# Notes on a Nanobody Interface: KaiB from Chitinophagaceae bacterium

The target in these notes is KaiB, a circadian clock protein, here from Chitinophagaceae bacterium. The binder is a nanobody of 126 residues. Residues are numbered sequentially along each chain, not by an antibody scheme.

Target sequence: MKKKDSDSSSSPVPPPGSARLVLKLYITGSSLNSMRSISNLREICEEHFPGRYSLQVIDVYQQPEVASKEQIVALPLLIKKSPGAERRLIGDMSDRAKVLHVLST

Starting binder sequence: QVQLQESGGGLVQAGGSLTLSCAVSGLVFSVRIVGWFRQAPGKEREFVAAIRWRSGSTYYTDSVKGRFTISRDNAKNTVFLQMNSLKPEDTAVYYCAASTERIIGIVDLEVLYQYWGQGTQVTVSS

This is the structural model for those sequences.
């Protein structure tokens, strides 16, 4: 018998518009912690959730009303909006285990 | 993946003009913003201009406002940087960059852009 199931439908096509993880990262302009948080979070997401996340980066200095609306008390702030319960993590995302825990729960 | 290829660099006299092109290919529908950065010898790479892919909103660093125009060809996946009234201090390697993430507020940080071209040299002589 011949094996089937070639990768006929597999593709390097980007993820759909509704990614599995919905993430927001709130930053303070070009601060060192803000730049670190972007790099660290993207690295973790590409390693563990390739094609399965969407990331929005919001500069709070350019959107000051967001701090009140989201009850932001410290920055940088990661918010995982979905799936599951909303989760938050403050800091530069350098603790990979803690970030992965937040993204996975 | 997204690929970017710059063209149109070269040598030009001060006061002259050049138009740089950035051809965007690959997963083009995922592109959200395209920007131009430049690096002069011995300096850090700096932001020049950006355009949001869908809205067409444009952004410029102060030193190029009124002289440079970023635009997008609606029929092609190409972004242009028209550079007028060129000065010797505009001499640099110019890089095209793209982001596939939503960026709200700030657009001028290199870390925001995941995909980069190889760069094209612009030399402005007096």
């Amino acid at each position: 018998m011949k094996k089937k199931d070639s990768d006929s439908s597999s593709s390097p096509v980007p993820p759909p518009g509704s990614a599995r993880l919905v993430l927001k990262l709130y930053i303070t302009g070009s601060s060192l912690n803000s730049m670190r948080s972007i790099s660290n979070l993207r690295e973790i997401c590409e390693e563990h959730f390739p094609g399965r996340y969407s990331l929005q980066v919001i500069d709070v200095y350019q959107q000051p009303e967001v701090a009140s609306k989201e009850q932001i008390v410290a920055l940088p702030l990661l918010i995982k909006k979905s799936p599951g319960a909303e989760r938050r993590l403050i800091g530069d995302m350098s603790d990979r285990a803690k970030v992965l825990h937040v993204l996975s729960t | 993946q997204v690929q970017l290829q710059e063209s149109g660099g070269g040598l030009v006299q001060a006061g002259g003009s050049l138009t740089l092109s950035c051809a965007v290919s690959g997963l083009v529908f995922s592109v959200r913003i395209v920007g131009w950065f430049r690096q002069a010898p011995g300096k850090e790479r700096e932001f020049v201009a950006a355009i949001r892919w869908r809205s067409g909103s444009t952004y410029y660093t102060d030193s190029v406002k009124g002289r440079f125009t970023i635009s997008r060809d609606n029929a092609k996946n190409t972004v242009f940087l028209q550079m007028n009234s060129l000065k010797p201090e505009d001499t640099a390697v110019y890089y095209c960059a793209a982001s596939t993430e939503r960026i709200i507020g700030i657009v001028d940080l290199e870390v925001l852009y995941q995909y980069w071209g190889q760069g094209t040299q612009v030399t402005v002589s007096s």

In the starting model, the nanobody's third loop, CDR3, did the listed work at the interface. It lay against a target strand that includes Y53, L55, V57 and D59, and beside a helix carrying M35, I38 and R42. Binder R102 and I104 ran along the strand, joined to it by hydrogen bonds between the two backbones. Binder E101 formed a salt bridge with target R42 and packed on L55. Further along CDR3, I106 reached target G29 and D59, L109 met S30 and M35, and V111 lay on the helix.

All the structures here, and every gain, loss or lack of change in affinity, are computational estimates, not measurements. Each design below altered the running best, meaning the most favored design up to that point.

## E101→F with I106→V

Both changes fell in CDR3. Together they were expected to enhance affinity by a large margin, so both were carried forward. E101 had paired its negative charge with target R42. F101 gave up that salt bridge but packed on R42, Y53, L55 and V57, while V106 kept I106's contacts with G29 and D59. The pose also shifted. A likely reason is that an aromatic ring suited this largely nonpolar stretch of strand better than a charge did, though the two changes were not tested apart.

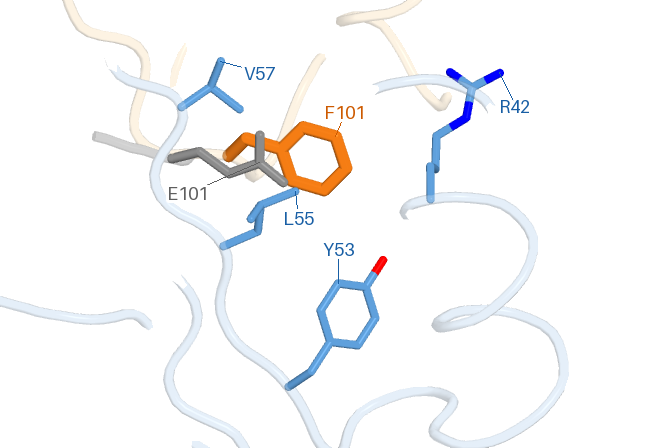
Close-up of E101→F, with the old side chain in gray, the new one in orange and target residues R42, Y53, L55 and V57 in blue. Throughout, dashed lines are the polar contacts of just the one model drawn; only those that persist from model to model count as bonds in the text.

## F101→L with Q114→R

This design was expected to reduce affinity greatly, and the running best stood. F101 had spread over target R42, Y53, L55 and V57, whereas L101 packed only on L55. At the far end of CDR3, Q114 had made just glancing contacts; R114 gained a salt bridge with target E46. That new charge pair evidently did not make up for the rest in the prediction. L is nonpolar but has no aromatic ring, which may be why it covered less of the strand.

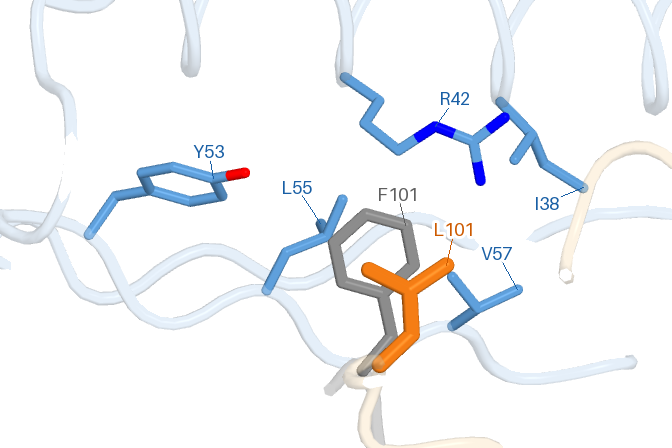
Close-up of F101→L, with target residues I38, R42, Y53, L55 and V57.

## I104→T with Q114→A

A reduction in affinity was expected here, so neither change was kept. I104 sat in the middle of CDR3, packed on target Q56, I58 and Q63. T104 held the backbone hydrogen bonds with V57 and D59 and added one to Q56, but no longer packed on Q56. A114 packed on target R42, and F101 lost its contact with Y53. T is both smaller and more polar than I, which may have weakened the packing, although the change at 114 could share the blame.

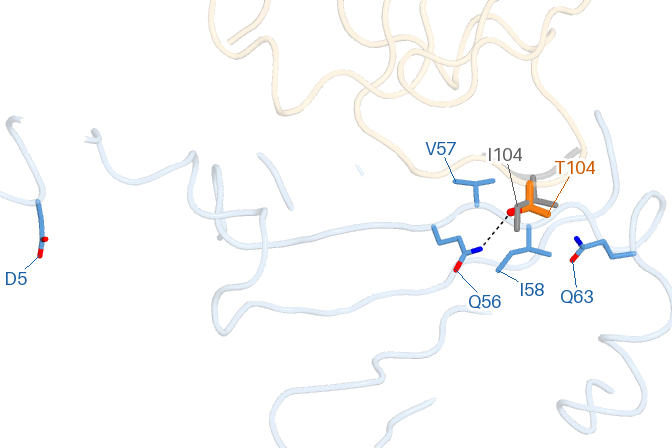
Close-up of I104→T, with target residues D5, Q56, V57, I58 and Q63.

## Y59→R with L112→W

Affinity was expected to fall sharply with this pair, and the running best was retained. Y59, in CDR2, had no steady contact with the target, and neither did R59. In CDR3, L112 had packed on target I38 and V57; W112 kept both and added I27. Even so, F101 lost its packing on Y53, and the backbone of Y113 lost its hydrogen bond to R42. W is much larger than L, so it may have disturbed its neighbors despite its own extra contact.

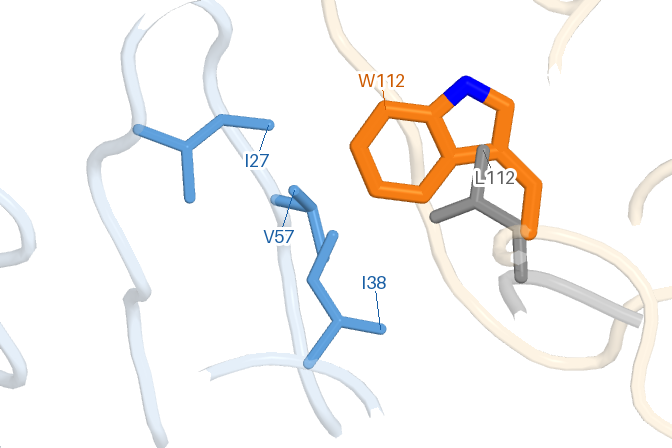
Close-up of L112→W, with target residues I27, I38 and V57.

## F101→P with V111→A

The prediction for this design was a large loss of affinity, and both changes were dropped. F101 had covered target R42, Y53, L55 and V57, while V111 had packed on I38 and made a backbone hydrogen bond to R42. The model gave no dependable placement for the altered binder, so there are no new contacts to compare. P has no aromatic ring and A is smaller than V, so both sites probably lost packing, in proportions that cannot be told.

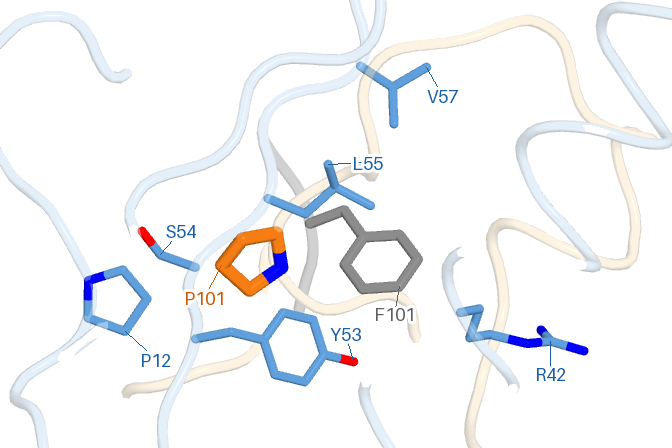
Close-up of F101→P, the variant laid onto the earlier design's pose, with target residues P12, R42, Y53, S54, L55 and V57.

## F29→S with V106→I

This design was expected to enhance affinity, and it became the running best with both changes. F29, in CDR1, had only brushed target V13, and S29 only brushed P12. I106 packed on target G29 and D59, just as V106 had. Elsewhere, the side chain of R102 gained a hydrogen bond to the backbone of S8. I offers slightly more nonpolar surface than V, which may have helped, but the contacts do not settle which change mattered.

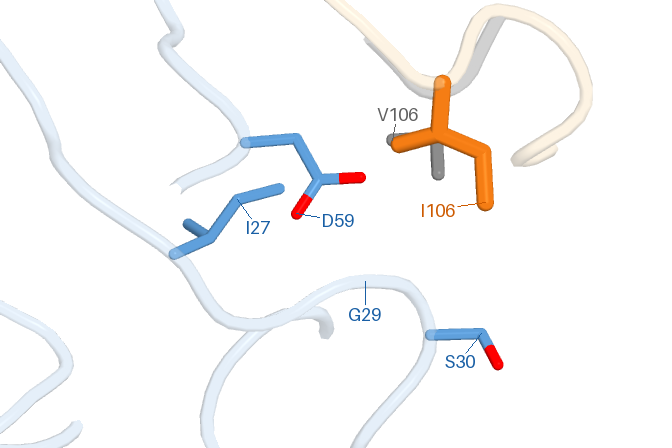
Close-up of V106→I, with target residues I27, G29, S30 and D59.

## R52→G with R102→Y

Here affinity was expected to be reduced, so the running best kept both arginines. R52, in CDR2, had formed salt bridges with target D5 and D7; G52 touched nothing steadily. R102 had used its side chain to hydrogen-bond to the backbone of D7, S8 and S9. Y102 lost those bonds but kept the backbone pairing with L55 and V57 and the packing on Q56. Both changes removed a positive charge near an acidic stretch of the target, a plausible cost that cannot be assigned to either one.

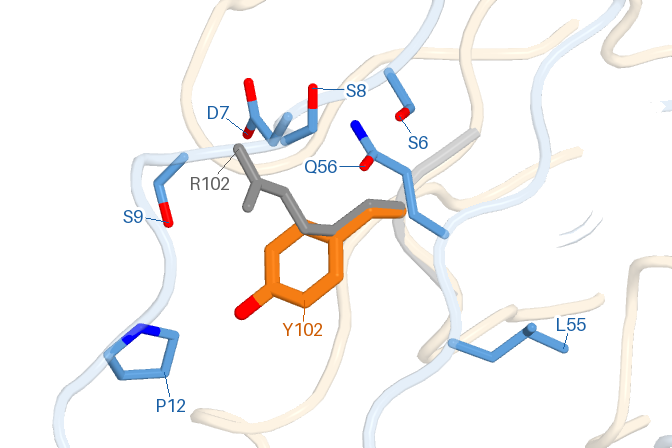
Close-up of R102→Y, with target residues S6, D7, S8, S9, P12, L55 and Q56.

## R52→G with I104→Q

This pair was expected to leave affinity about the same, and it was not adopted. G52 again gave up the salt bridges with target D5 and D7, and R32 lost its own with D7. Q104 no longer packed on D5 or Q56, but it formed a hydrogen bond to Q56 and kept its backbone bonds with V57 and D59. Q is polar like T but longer, and its reach may have helped it stand in for I. The result also suggests that R52's charge pairs were not essential in the model.

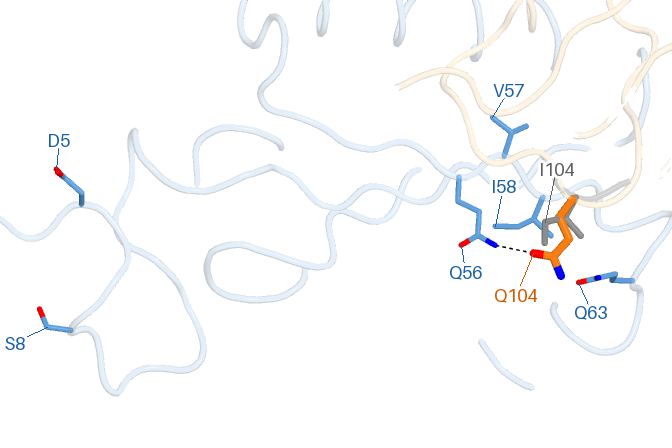
Close-up of I104→Q, with target residues D5, S8, Q56, V57, I58 and Q63.

## F101→W with I103→T

No real change in affinity was expected from this design, and the running best stayed in place. W101 packed on target R42, L55 and V57 as F101 had, and exchanged packing on Y53 for packing on I38. I103, its neighbor in CDR3, had only grazed D5, D7 and V57; T103 grazed V57 alone. I106 gained packing on I27, while R52 and Y59 lost contacts with D5. W preserves the aromatic character of F, which may be why the exchange was tolerated.

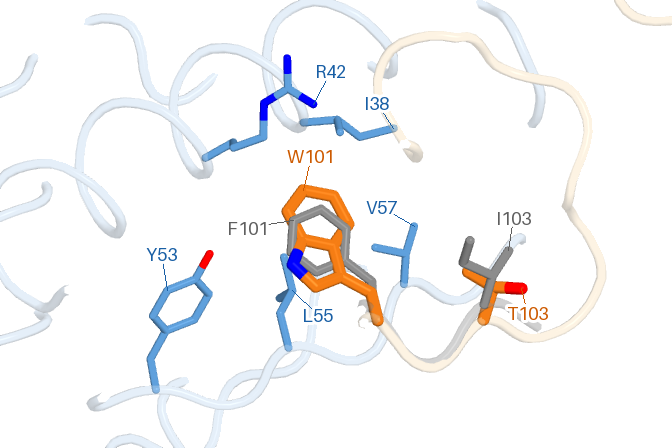
Close-up of F101→W and I103→T, with target residues I38, R42, Y53, L55 and V57.

## R32→Y with Q114→H

Affinity was expected to drop by a large amount, and neither change was kept. R32, in CDR1, had formed a salt bridge with target D7 and a hydrogen bond to the backbone of S10; Y32 held no steady contact. H114 packed on R42, which Q114 had only grazed, and the pose shifted. Y cannot supply R's positive charge opposite D7. Yet the design with R52→G and I104→Q had lost that same salt bridge at no expected cost, so the contacts do not fully explain the size of this fall.

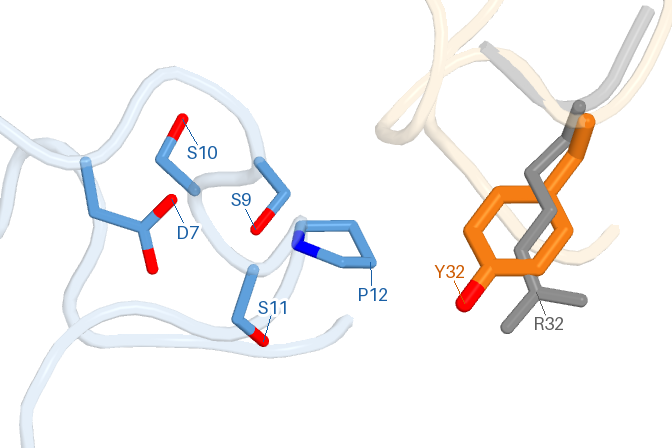
Close-up of R32→Y, with target residues D7, S9, S10, S11 and P12.

## F101→Q with R102→M

This design was expected to reduce affinity severely, leaving the running best as it was. Q101 formed a hydrogen bond to target R42 but packed only on L55, losing Y53 and V57. M102 kept the backbone pairing with L55 and V57 and the packing on Q56, but not R102's side-chain bonds to the backbone of D7, S8 and S9. A polar chain in place of an aromatic one probably suited the strand poorly, though the loss of R102 may have contributed.

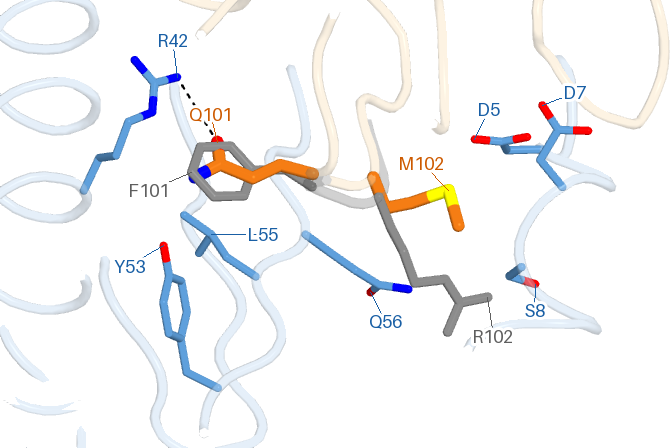
Close-up of R102→M and F101→Q, with target residues D5, D7, S8, R42, Y53, L55 and Q56.

## F101→W with I103→L

Together these changes were expected to enhance affinity, and both were carried forward. W101 packed on target I38, R42, L55 and V57 and formed a hydrogen bond to Y53. L103 packed on V57, where I103 had only grazed it. I106 gained packing on I27, while R102 lost its side-chain bonds to the backbone of D7 and S8. The earlier design with W101 and T103 showed no such gain, so L was favored over T at 103 beside W101, perhaps because it is larger and nonpolar.

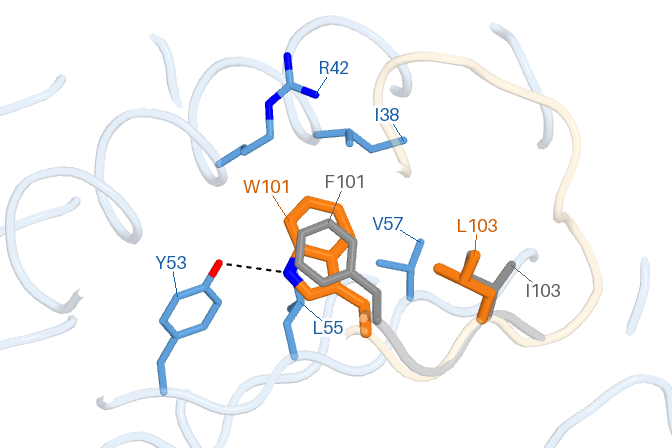
Close-up of F101→W and I103→L, with target residues I38, R42, Y53, L55 and V57.

## R32→K with Y59→L

Affinity was expected to stay about the same, so the running best was not replaced. In its current model, neither R32 in CDR1 nor Y59 in CDR2 held a steady contact with the target, and K32 and L59 made none either. K also keeps the positive charge of R. With nothing gained or lost at the interface, a neutral prediction is unsurprising.

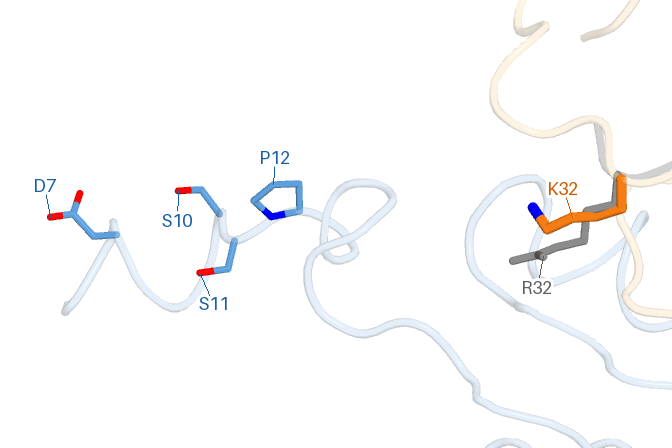
Close-up of R32→K, with target residues D7, S10, S11 and P12.

## L103→I with I106→R

This pair was expected to reduce affinity, and L103 and I106 were retained. I103 slipped back to grazing target V57, on which L103 had packed. I106 had packed on I27, G29 and D59; R106 replaced all of that with a hydrogen bond to S30. I104 also lost its packing on Q56. A charged chain was probably a poor substitute for a nonpolar one beside I27, but the change at 103 may have added to the loss.

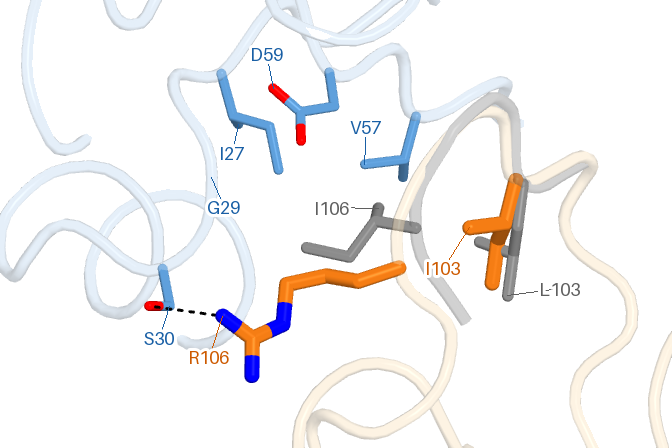
Close-up of I106→R and L103→I, with target residues I27, G29, S30, V57 and D59.

## I104→T with Y113→P

A large reduction in affinity was expected, and both changes were rejected. I104 had packed on target Q56, I58 and Q63 and paired its backbone with V57 and D59, while the backbone of Y113 had bonded to R42. The altered binder could not be placed with any assurance, so its contacts offer no explanation. T104 had also appeared in an earlier design with a lower prediction, but P113 was new, and the two effects cannot be separated.

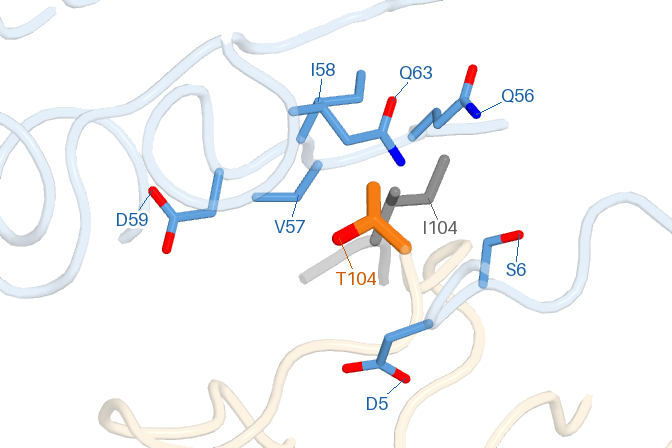
Close-up of I104→T, the variant laid onto the earlier design's pose, with target residues D5, S6, Q56, V57, I58, D59 and Q63.

## I106→T with L112→I

This design was expected to reduce affinity, so the running best remained. T106 still packed on target I27 and D59 but lost G29. I112 kept I38 but lost V57, and I104 no longer packed on Q56. T is smaller and more polar than I, which may have thinned the nonpolar contact at 106. The change at 112 also cost packing, so the blame remains shared.

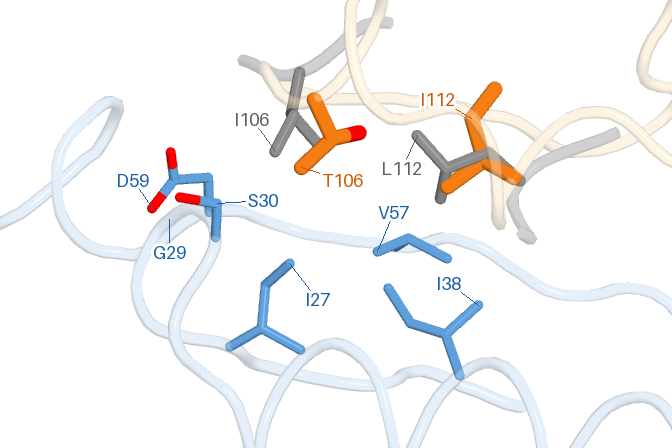
Close-up of I106→T and L112→I, with target residues I27, G29, S30, I38, V57 and D59.

## R52→K with I104→V

Affinity was expected to be essentially unchanged, and neither change was adopted. R52 had no steady contact in the running best, and K52 made none. V104 reproduced I104's packing on target Q56, I58 and Q63 and its backbone bonds with V57 and D59, even though the pose shifted. V is smaller than I but equally nonpolar, which may explain why it was tolerated.

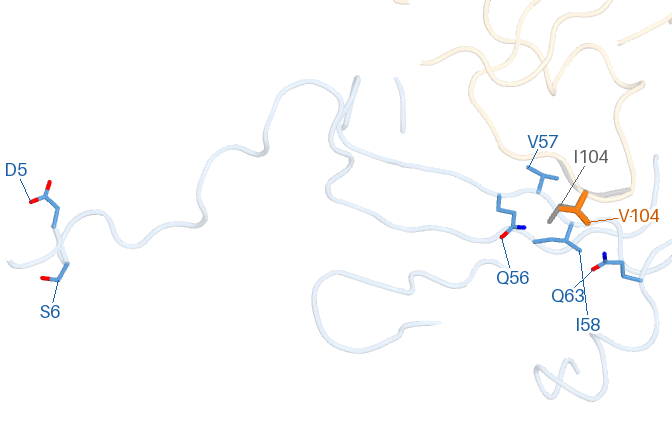
Close-up of I104→V, with target residues D5, S6, Q56, V57, I58 and Q63.

## The design that came out ahead

The best design overall was the one that introduced W101 and L103. It differs from the start by F29→S, E101→W and I103→L, with I106 back to its original residue, and it is expected to bind with much higher affinity than the start.

Final binder sequence: QVQLQESGGGLVQAGGSLTLSCAVSGLVSSVRIVGWFRQAPGKEREFVAAIRWRSGSTYYTDSVKGRFTISRDNAKNTVFLQMNSLKPEDTAVYYCAASTWRLIGIVDLEVLYQYWGQGTQVTVSS

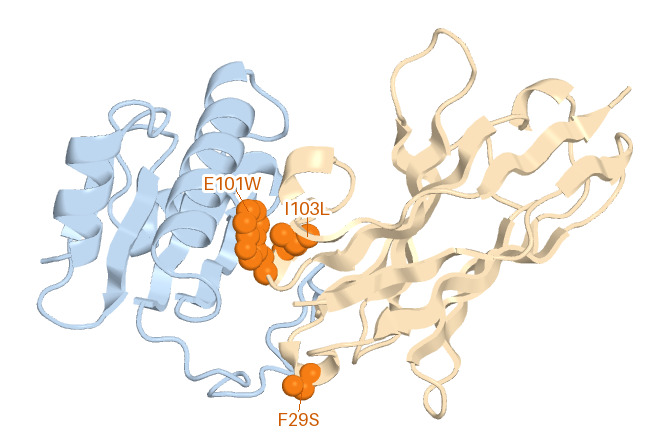
The whole final complex, with the target in pale blue, the binder in pale orange and the side chains that differ from the start as orange spheres.

## What this target wants from a binder

The predictions favor a CDR3 that runs along the target strand from Y53 to D59 and also reaches the helix at I38 and R42. Position 101 carries the clearest lesson: it wants a large aromatic side chain. F and W appeared in every favored design, while L, P and Q appeared in designs with large expected losses, each alongside a second change.

Position 103 favors L beside W101, with T predicted to be weaker in the same setting. Position 104 seems to want either a nonpolar chain or a long one: I served well, V and Q appeared in neutral designs, and T came with losses both times. Position 106 favors I, with V workable; R and T accompanied losses.

L112 is best left alone, since both W and I came with expected losses, though never by themselves. The same caution covers V111, Y113 and Q114. R102 also looks worth keeping, because Y and M both accompanied losses, even though its side-chain bonds near D7 were not needed in the final model.

Charge pairs with the target's D5 and D7 came and went between models, and losing them did not always carry an expected cost. The predictions therefore favor securing nonpolar and aromatic contact along the strand first, keeping the backbone pairing with L55, V57 and D59, and avoiding charged or small polar side chains where CDR3 meets I27, L55 and V57.